# A Nanobody on a Hymenobacter STAS/SEC14 Domain, Edit by Edit

The target is a STAS/SEC14 domain-containing protein from Hymenobacter: MQPHYLSAPGSPNYCQLLYDTDRQWLRVTWQGFVGPEQAREGALAGLQMLQQLHCAYLLNDNSRLEGPWFDSLFWLSHEWGPAAAQAGLRFVAHVAQAQTLVTAYTPTPAHQIFKQFEIQIFDESAEAVEWLSTCQAQEQ

The binder is a nanobody, numbered sequentially along its chain, and its starting sequence was: QVQLVESGGGLVQPRGSLRLSCAASGFKYPPYLMSWYRQAPGKEREMVSTIGRKGSSTNYSDSVKGRFTISRDNAKNTVYLHMNSLKPEDTAVYYCNALGSPPGPWGQGTQVTVSS

Structure prediction before any mutation:
């Protein structure tokens, strides 16, 4: 599959969307400065792909992200999450910006966003890939 | 289902040390990141430290960096928090959990009290 790229002025290729046909999951990779408007646009593009593919597995990679991404988790929890689950999404591997792990993911708001999915947070993409592969093997 | 059992808390003098333990079980999929949290009286629960499955990927809050060390024994499904140079402001109930999982029930936590 060919990747799809989203760009904005000052933020070229800030979101890459790729369906990995060998691994059977959607990979969304963020890089550079990504503000809330770009984050919503990329998430909507990802949702459209999940709805077309009915893919159960998502790898979301923020390791190269430099901007704030979302400024509120409300839309993700109330709009994006339910729609993605209805499309068939079950497992989300999230690779966080390593320097923000302790400060960015205080657990109280996160548990409301992710009650529709099995989700794990990683500081390396290789570990996220391994976890999703393990989930696939256990589901077969 | 998920069970998290914290232990090792107690009353210590300033500059003292404690080792906390967290026995974890019941996760459907093995968690990569495990974390220690604390909740002081009148404050929100805050993350203190995080460790990856390999044990070398560690992160600490600024308030404990250099004083606390997180470690993990995957064979025992146990996470540890070695606390040195304790201060009265470290007084809190300490909890562990997996980072990013839907919260299972929090454990009862373990009380750490540093005399002033």
């Amino acid at each position: 599959m060919q990747p799809h790229y989203l760009s904005a002025p000052g933020s070229p290729n800030y979101c890459q969307l790729l369906y990995d046909t060998d691994r059977q999951w959607l990979r969304v990779t963020w890089q550079g400065f990504v503000g809330p408007e770009q984050a919503r646009e990329g998430a909507l593009a990802g949702l459209q792909m999940l709805q077309q593919l009915h893919c159960a597995y998502l790898l979301n990679d923020n390791s190269r992200l430099e901007g704030p991404w979302f400024d509120s988790l409300f839309w993700l929890s109330h709009e994006w999450g339910p729609a993605a689950a209805q499309a068939g999404l079950r497992f989300v591997a999230h690779v966080a910006q390593a320097q923000t792990l302790v400060t960015a993911y205080t657990p109280t708001p996160a548990h409301q966003i992710f009650k529709q999915f099995e989700i794990q947070i990683f500081d390396e993409s290789a570990e996220a890939v391994e976890w999703l592969s393990t989930c696939q093997a256990q589901e077969q | 289902q998920v069970q998290l059992v914290e232990s090792g808390g107690g009353l210590v003098q300033p500059r003292g040390s404690l080792r906390l333990s967290c026995a974890a079980s019941g996760f459907k999929y093995p968690p990569y990141l495990m974390s220690w949290y604390r909740q002081a009286p009148g404050k929100e629960r805050e993350m203190v430290s995080t460790i990856g499955r390999k044990g070398s990927s560690t992160n600490y809050s600024d308030s404990v960096k250099g004083r606390f060390t997180i470690s993990r024994d995957n064979a025992k499904n146990t996470v540890y928090l070695h606390m040195n140079s304790l201060k009265p402001e470290d007084t809190a109930v300490y909890y562990c959990n997996a980072l990013g999982s839907p919260p299972g029930p929090w454990g009862q936590g373990t009380q750490v009290t540093v005399s002033s």

Each structure here is computed, and so is each effect on binding, which reflects how a structure prediction model rated the interface; nothing was measured in a laboratory.

The site on the target combines a greasy surface (L101, V102, I121, F122) with an acidic patch (D123, E127, E130). In the starting model, the binder's first loop lay across both: Y29 and Y32 packed on the target and L33 rested on I121 and F122. The second loop placed K54 against E127 and N59 against L101. The third loop brought L99 to I121 and P103 to H111. This design was the first baseline, and each variant below was compared with the best design so far.

**Variant 1.** The edit was K to H at position 28, in the first loop. K28 sat at the edge of the interface, making slight contact with the target's E139. The edit was predicted to be damaging, so the baseline stayed as it was. The model gave H28 no dependable placement. A likely reason is charge: lysine is positive and suits an acidic neighbor, whereas histidine is mostly neutral.

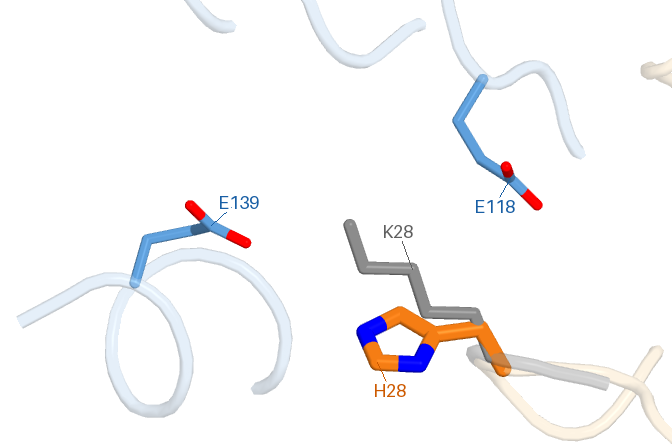
K28H in close-up, with the old side chain in gray, the new one in orange, and target residues E118 and E139 in blue. Only one of the repeated predictions is pictured each time, with dashes for its possible hydrogen bonds; a bond that most other predictions lack is treated as absent in the text.

**Variant 2.** The edit was Y to R at position 32, also in the first loop. Y32 packed on the target's F122 and E127, hydrogen-bonded to D123, and made a backbone hydrogen bond to Q120. The change to arginine was predicted to be damaging and was not kept. R32 could not be placed with confidence. Arginine's positive charge might seem to suit D123 and E127, but it probably did not make up for the lost aromatic ring.

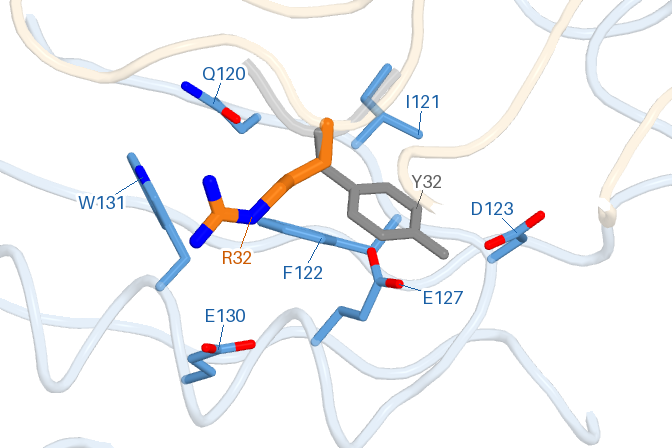
Y32R in close-up, with target residues Q120, I121, F122, D123, E127, E130 and W131.

**Variant 3.** Two edits came together: P to I at position 31 in the first loop, and N to D at position 59 beside the second. P31 lightly touched the target's Q120, and N59 packed on L101. The pair was predicted to be strongly advantageous and became the new baseline. The D59 side chain hydrogen-bonded to the backbone of L101 and V102 and packed on V102, while I31 had no steady contact. Elsewhere, R53 formed a salt bridge with E130, L33 gained packing on L101 and D123, and Y29 lost packing on F91, E118 and Q138. The new hydrogen bonds suggest that D59 contributed, but the two edits were not tested apart.

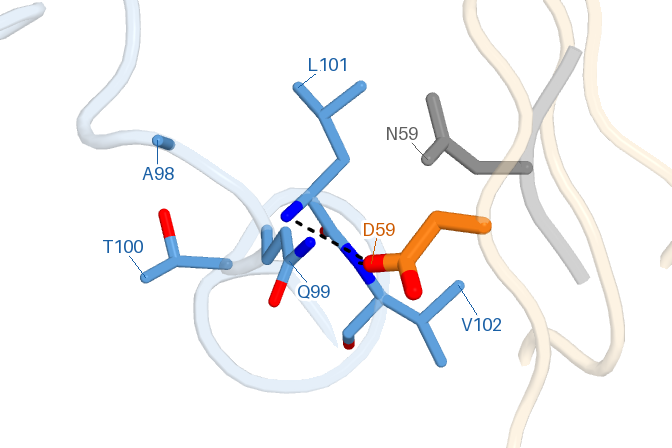
N59D in close-up, with target residues A98, Q99, T100, L101 and V102.

**Variant 4.** K to G at position 28 was combined with S to L at position 101, in the third loop. In the baseline, K28 lightly touched the target's E118 and Q138, and S101 lay close to H111, I119 and Q120. Together the edits were predicted to be strongly damaging, and the baseline was retained. Neither new residue had a reliable position. Glycine removes lysine's charge and leucine removes serine's polarity, but the pairing hides which loss mattered more.

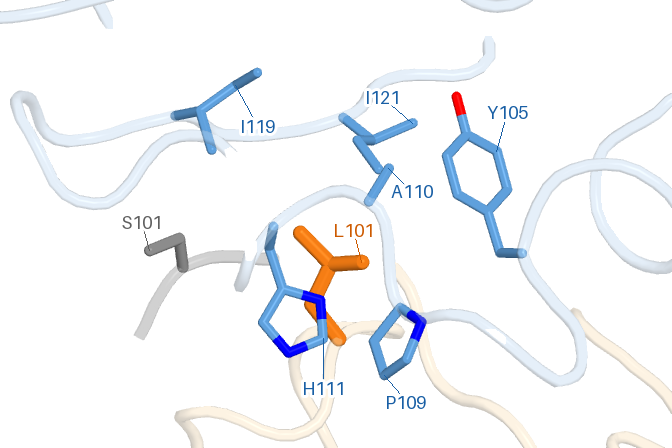
S101L in close-up, the variant laid onto the earlier design's pose, with target residues Y105, P109, A110, H111, I119 and I121.

**Variant 5.** The edit was L to F at position 33, in the first loop. L33 packed on the target's L101, I121, F122 and D123. Phenylalanine was predicted to be damaging here, and L33 remained in the baseline. F33 packed on the same four residues, while Y29 regained F91, E118 and Q138 and lost W131. These contacts do not explain the result; the larger ring may simply fit less well.

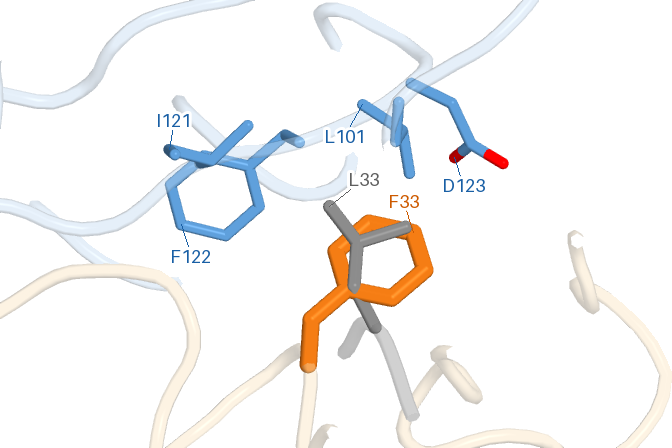
L33F in close-up, with target residues L101, I121, F122 and D123.

**Variant 6.** The edit was P to K at position 103, in the third loop, where P103 packed on the target's H111. It was predicted to be strongly damaging and was dropped. K103 had no trustworthy placement. Lysine replaces a compact, nonpolar side chain with a long, charged one, which probably suits this contact poorly.

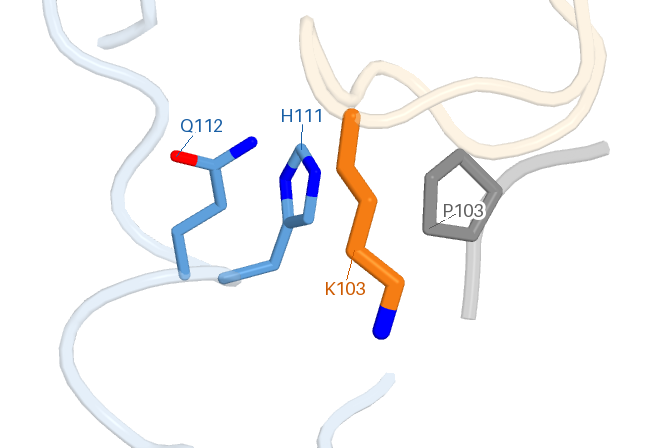
P103K in close-up, the variant laid onto the earlier design's pose, with target residues H111 and Q112.

**Variant 7.** Position 33 was edited again, this time L to Y. The baseline L33 still packed on the target's L101, I121, F122 and D123. Tyrosine was predicted to be strongly damaging, leaving the baseline unchanged. Y33 hydrogen-bonded to D123 and packed on V102 and I121, but contact with L101 and F122 was gone. M47 also lost its backbone hydrogen bond to T106, and S57 its packing on D123. As with phenylalanine, the side chain may be too large, and one new hydrogen bond did not offset that.

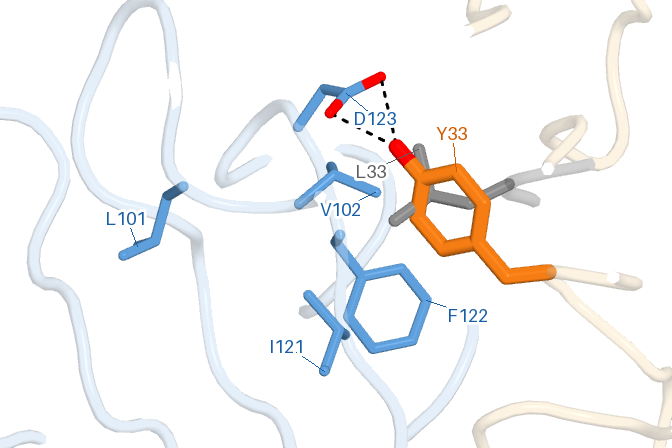
L33Y in close-up, with target residues L101, V102, I121, F122 and D123.

**Variant 8.** D to T at position 59 was joined by P to S at position 103. D59 hydrogen-bonded to the backbone of the target's L101 and V102, and P103 packed on H111. The combination was predicted to be strongly damaging and was not adopted. T59 kept packing on V102 but lost both hydrogen bonds, S103 had no steady contact, and the whole binder shifted on the target. Either loss could have contributed, and the pair cannot separate them.

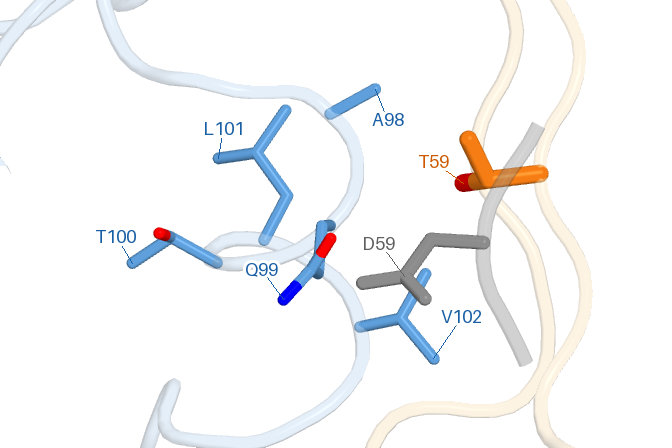
D59T in close-up, with target residues A98, Q99, T100, L101 and V102.

**Variant 9.** The edit was G to Q at position 52, in the second loop, where G52 came close to the target's D123. The model judged it strongly damaging, and the baseline held. Q52 was not placed with any confidence, so the contacts offer no explanation. Glycine has no side chain, and glutamine's bulk may have been hard to accommodate.

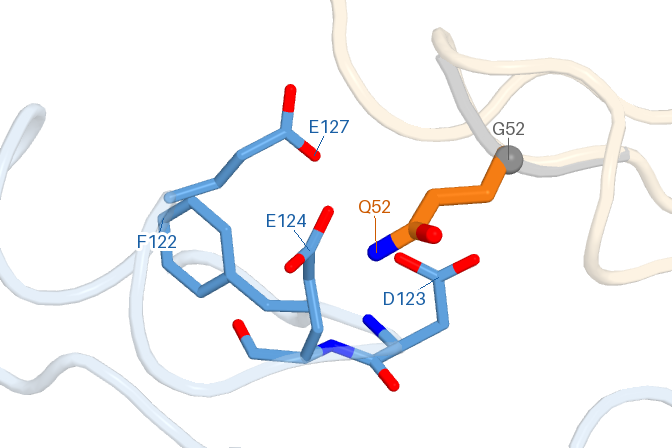
G52Q in close-up, the variant laid onto the earlier design's pose, with target residues F122, D123, E124 and E127.

**Variant 10.** Two edits were made: Y to D at position 32 and L to I at position 99, in the third loop. Y32 packed on the target's Q120, F122, E127 and W131, and L99 packed on Y105 and I121. Together they were predicted to be strongly damaging, and neither was carried forward. Both new residues lacked a dependable position. Aspartate removes the aromatic ring and puts negative charge near E127, a plausible cause, although the share due to I99 is unknown.

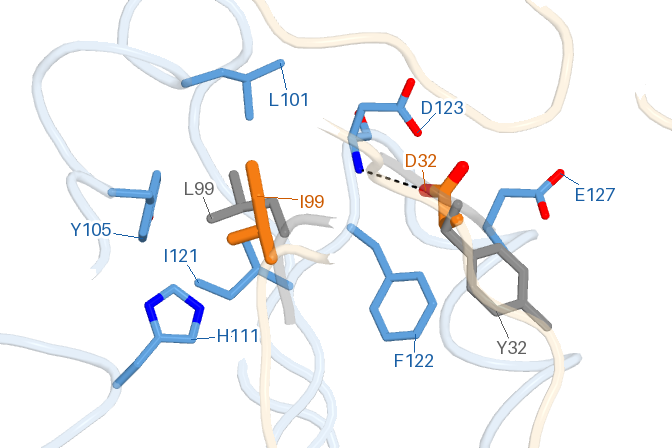
Y32D and L99I in close-up, with target residues L101, Y105, H111, I121, F122, D123 and E127.

**Variant 11.** The edit was T to Y at position 50, at the start of the second loop, where T50 packed on the target's L101. It was predicted to be advantageous, and Y50 entered the baseline. The new side chain packed on L101, V102 and D123 and hydrogen-bonded to D123. K28 gained a backbone hydrogen bond to Q138, while L33 gave up packing on L101 and I121. Tyrosine probably helped by offering both a broad aromatic surface and a polar group.

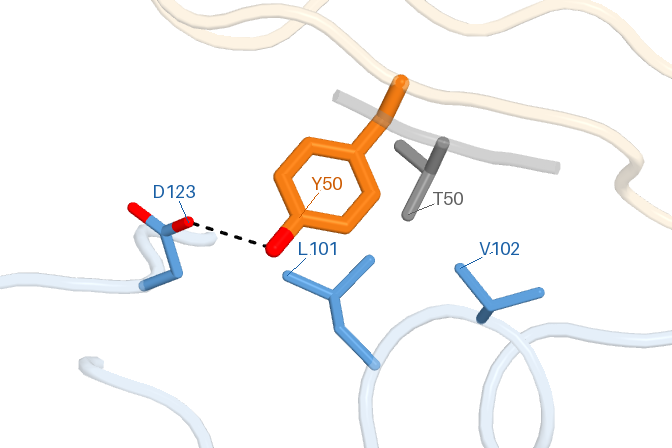
T50Y in close-up, with target residues L101, V102 and D123.

**Variant 12.** The edit was L to D at position 99. L99 packed on the target's L101, P109 and I121 and shared a backbone-to-backbone hydrogen bond with I121. The outcome was predicted to be strongly damaging, so L99 stayed. D99 had no reliable placement. A small, charged side chain is likely a poor replacement for leucine among nonpolar neighbors.

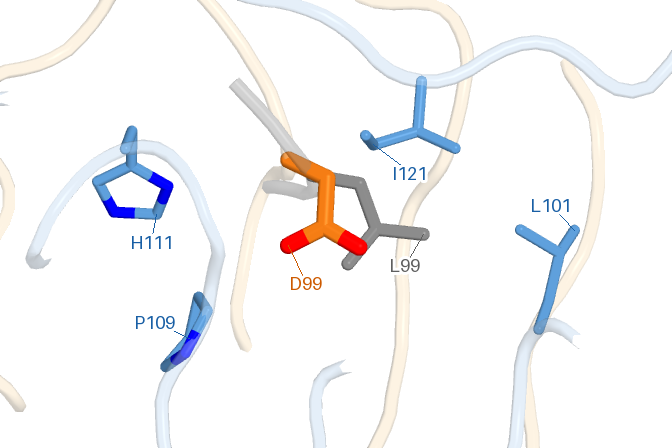
L99D in close-up, with target residues L101, P109, H111 and I121.

**Variant 13.** The edit was L to T at position 33. In the current baseline, with Y50 nearby, L33 packed on the target's F122 alone. Threonine was predicted to be advantageous and was carried forward. The T33 side chain hydrogen-bonded to the backbone of I121, and S101 gained a side-chain hydrogen bond to the backbone of F117. A small, polar side chain appears to suit this position, in contrast to the larger aromatic ones.

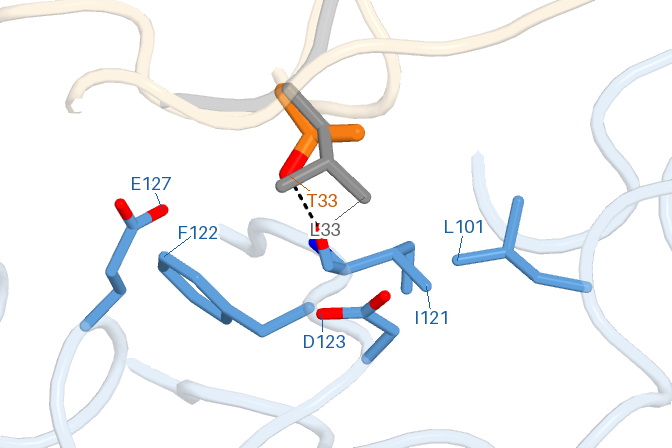
L33T in close-up, with target residues L101, I121, F122, D123 and E127.

**Variant 14.** The edit was P to E at position 103, where P103 now packed on the target's Q112. It was predicted to be damaging, and the baseline did not change. E103 sat near E118, another negative charge, and hydrogen bonds from G100 to H111 and from S101 to F117 disappeared. Repulsion between like charges may have added to the loss of proline's nonpolar contact.

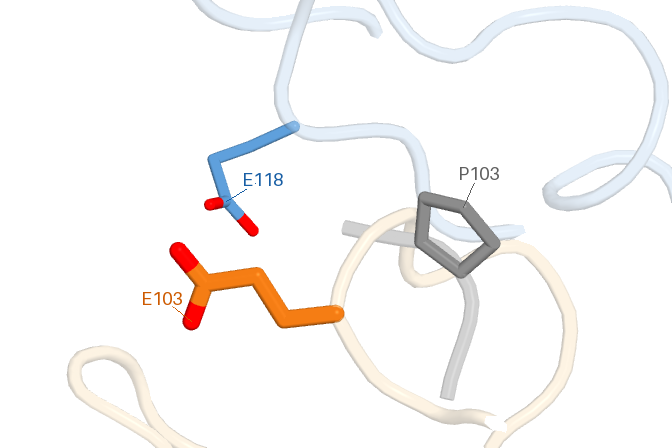
P103E in close-up, the old binder laid onto the new pose, with target residue E118.

**Variant 15.** The edit was L to E at position 99. L99 packed on the target's L101, P109, H111 and I121, with its backbone hydrogen-bonded to that of I121. Glutamate was predicted to be strongly damaging and was rejected. E99 kept the backbone hydrogen bond but lost the packing. K28 gained a salt bridge with E139 and S101 a hydrogen bond to E118, yet Y37 and M47 each lost a hydrogen bond. The likely reason is again a charge where a greasy side chain had been.

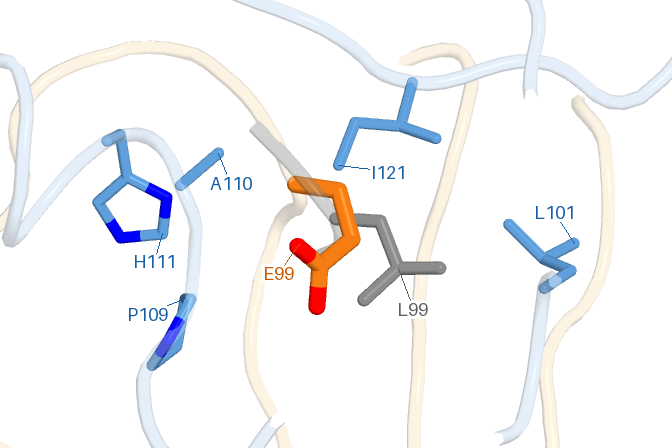
L99E in close-up, with target residues L101, P109, A110, H111 and I121.

The best design overall was therefore the baseline set by variant 13, which carries I31, T33, Y50 and D59 and is predicted to be strongly advantageous relative to the start: QVQLVESGGGLVQPRGSLRLSCAASGFKYPIYTMSWYRQAPGKEREMVSYIGRKGSSTDYSDSVKGRFTISRDNAKNTVYLHMNSLKPEDTAVYYCNALGSPPGPWGQGTQVTVSS

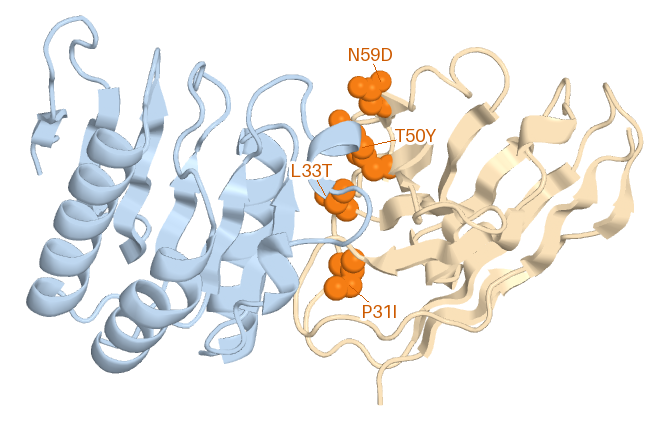
The whole final complex, with the target in pale blue, the binder in pale orange, and the side chains that differ from the start as orange spheres.

**What this target wants from a binder.** The predictions favor a nonpolar anchor in the third loop: leucine at position 99, set among L101, P109, H111 and I121, where either acid was strongly damaging. They favor keeping proline at 103, since both charged replacements did harm. In the first loop they favor tyrosine at 32, packed against F122, E127 and W131, and a small, polar residue at 33 rather than a large aromatic one. Lysine at 28 also looks worth keeping beside the acidic end of the target.

In the second loop, tyrosine at 50 is favored for covering L101 and V102 while bonding to D123, and glycine at 52 is best left alone. Aspartate at 59 is well matched to the backbone of L101 and V102, though it was tested only alongside other edits. The roles of I31 and S101 are uncertain for the same reason. Above all, the predictions advise against placing charge on the greasy surface, and against counting a new hydrogen bond or salt bridge as a gain when it costs the packing around it.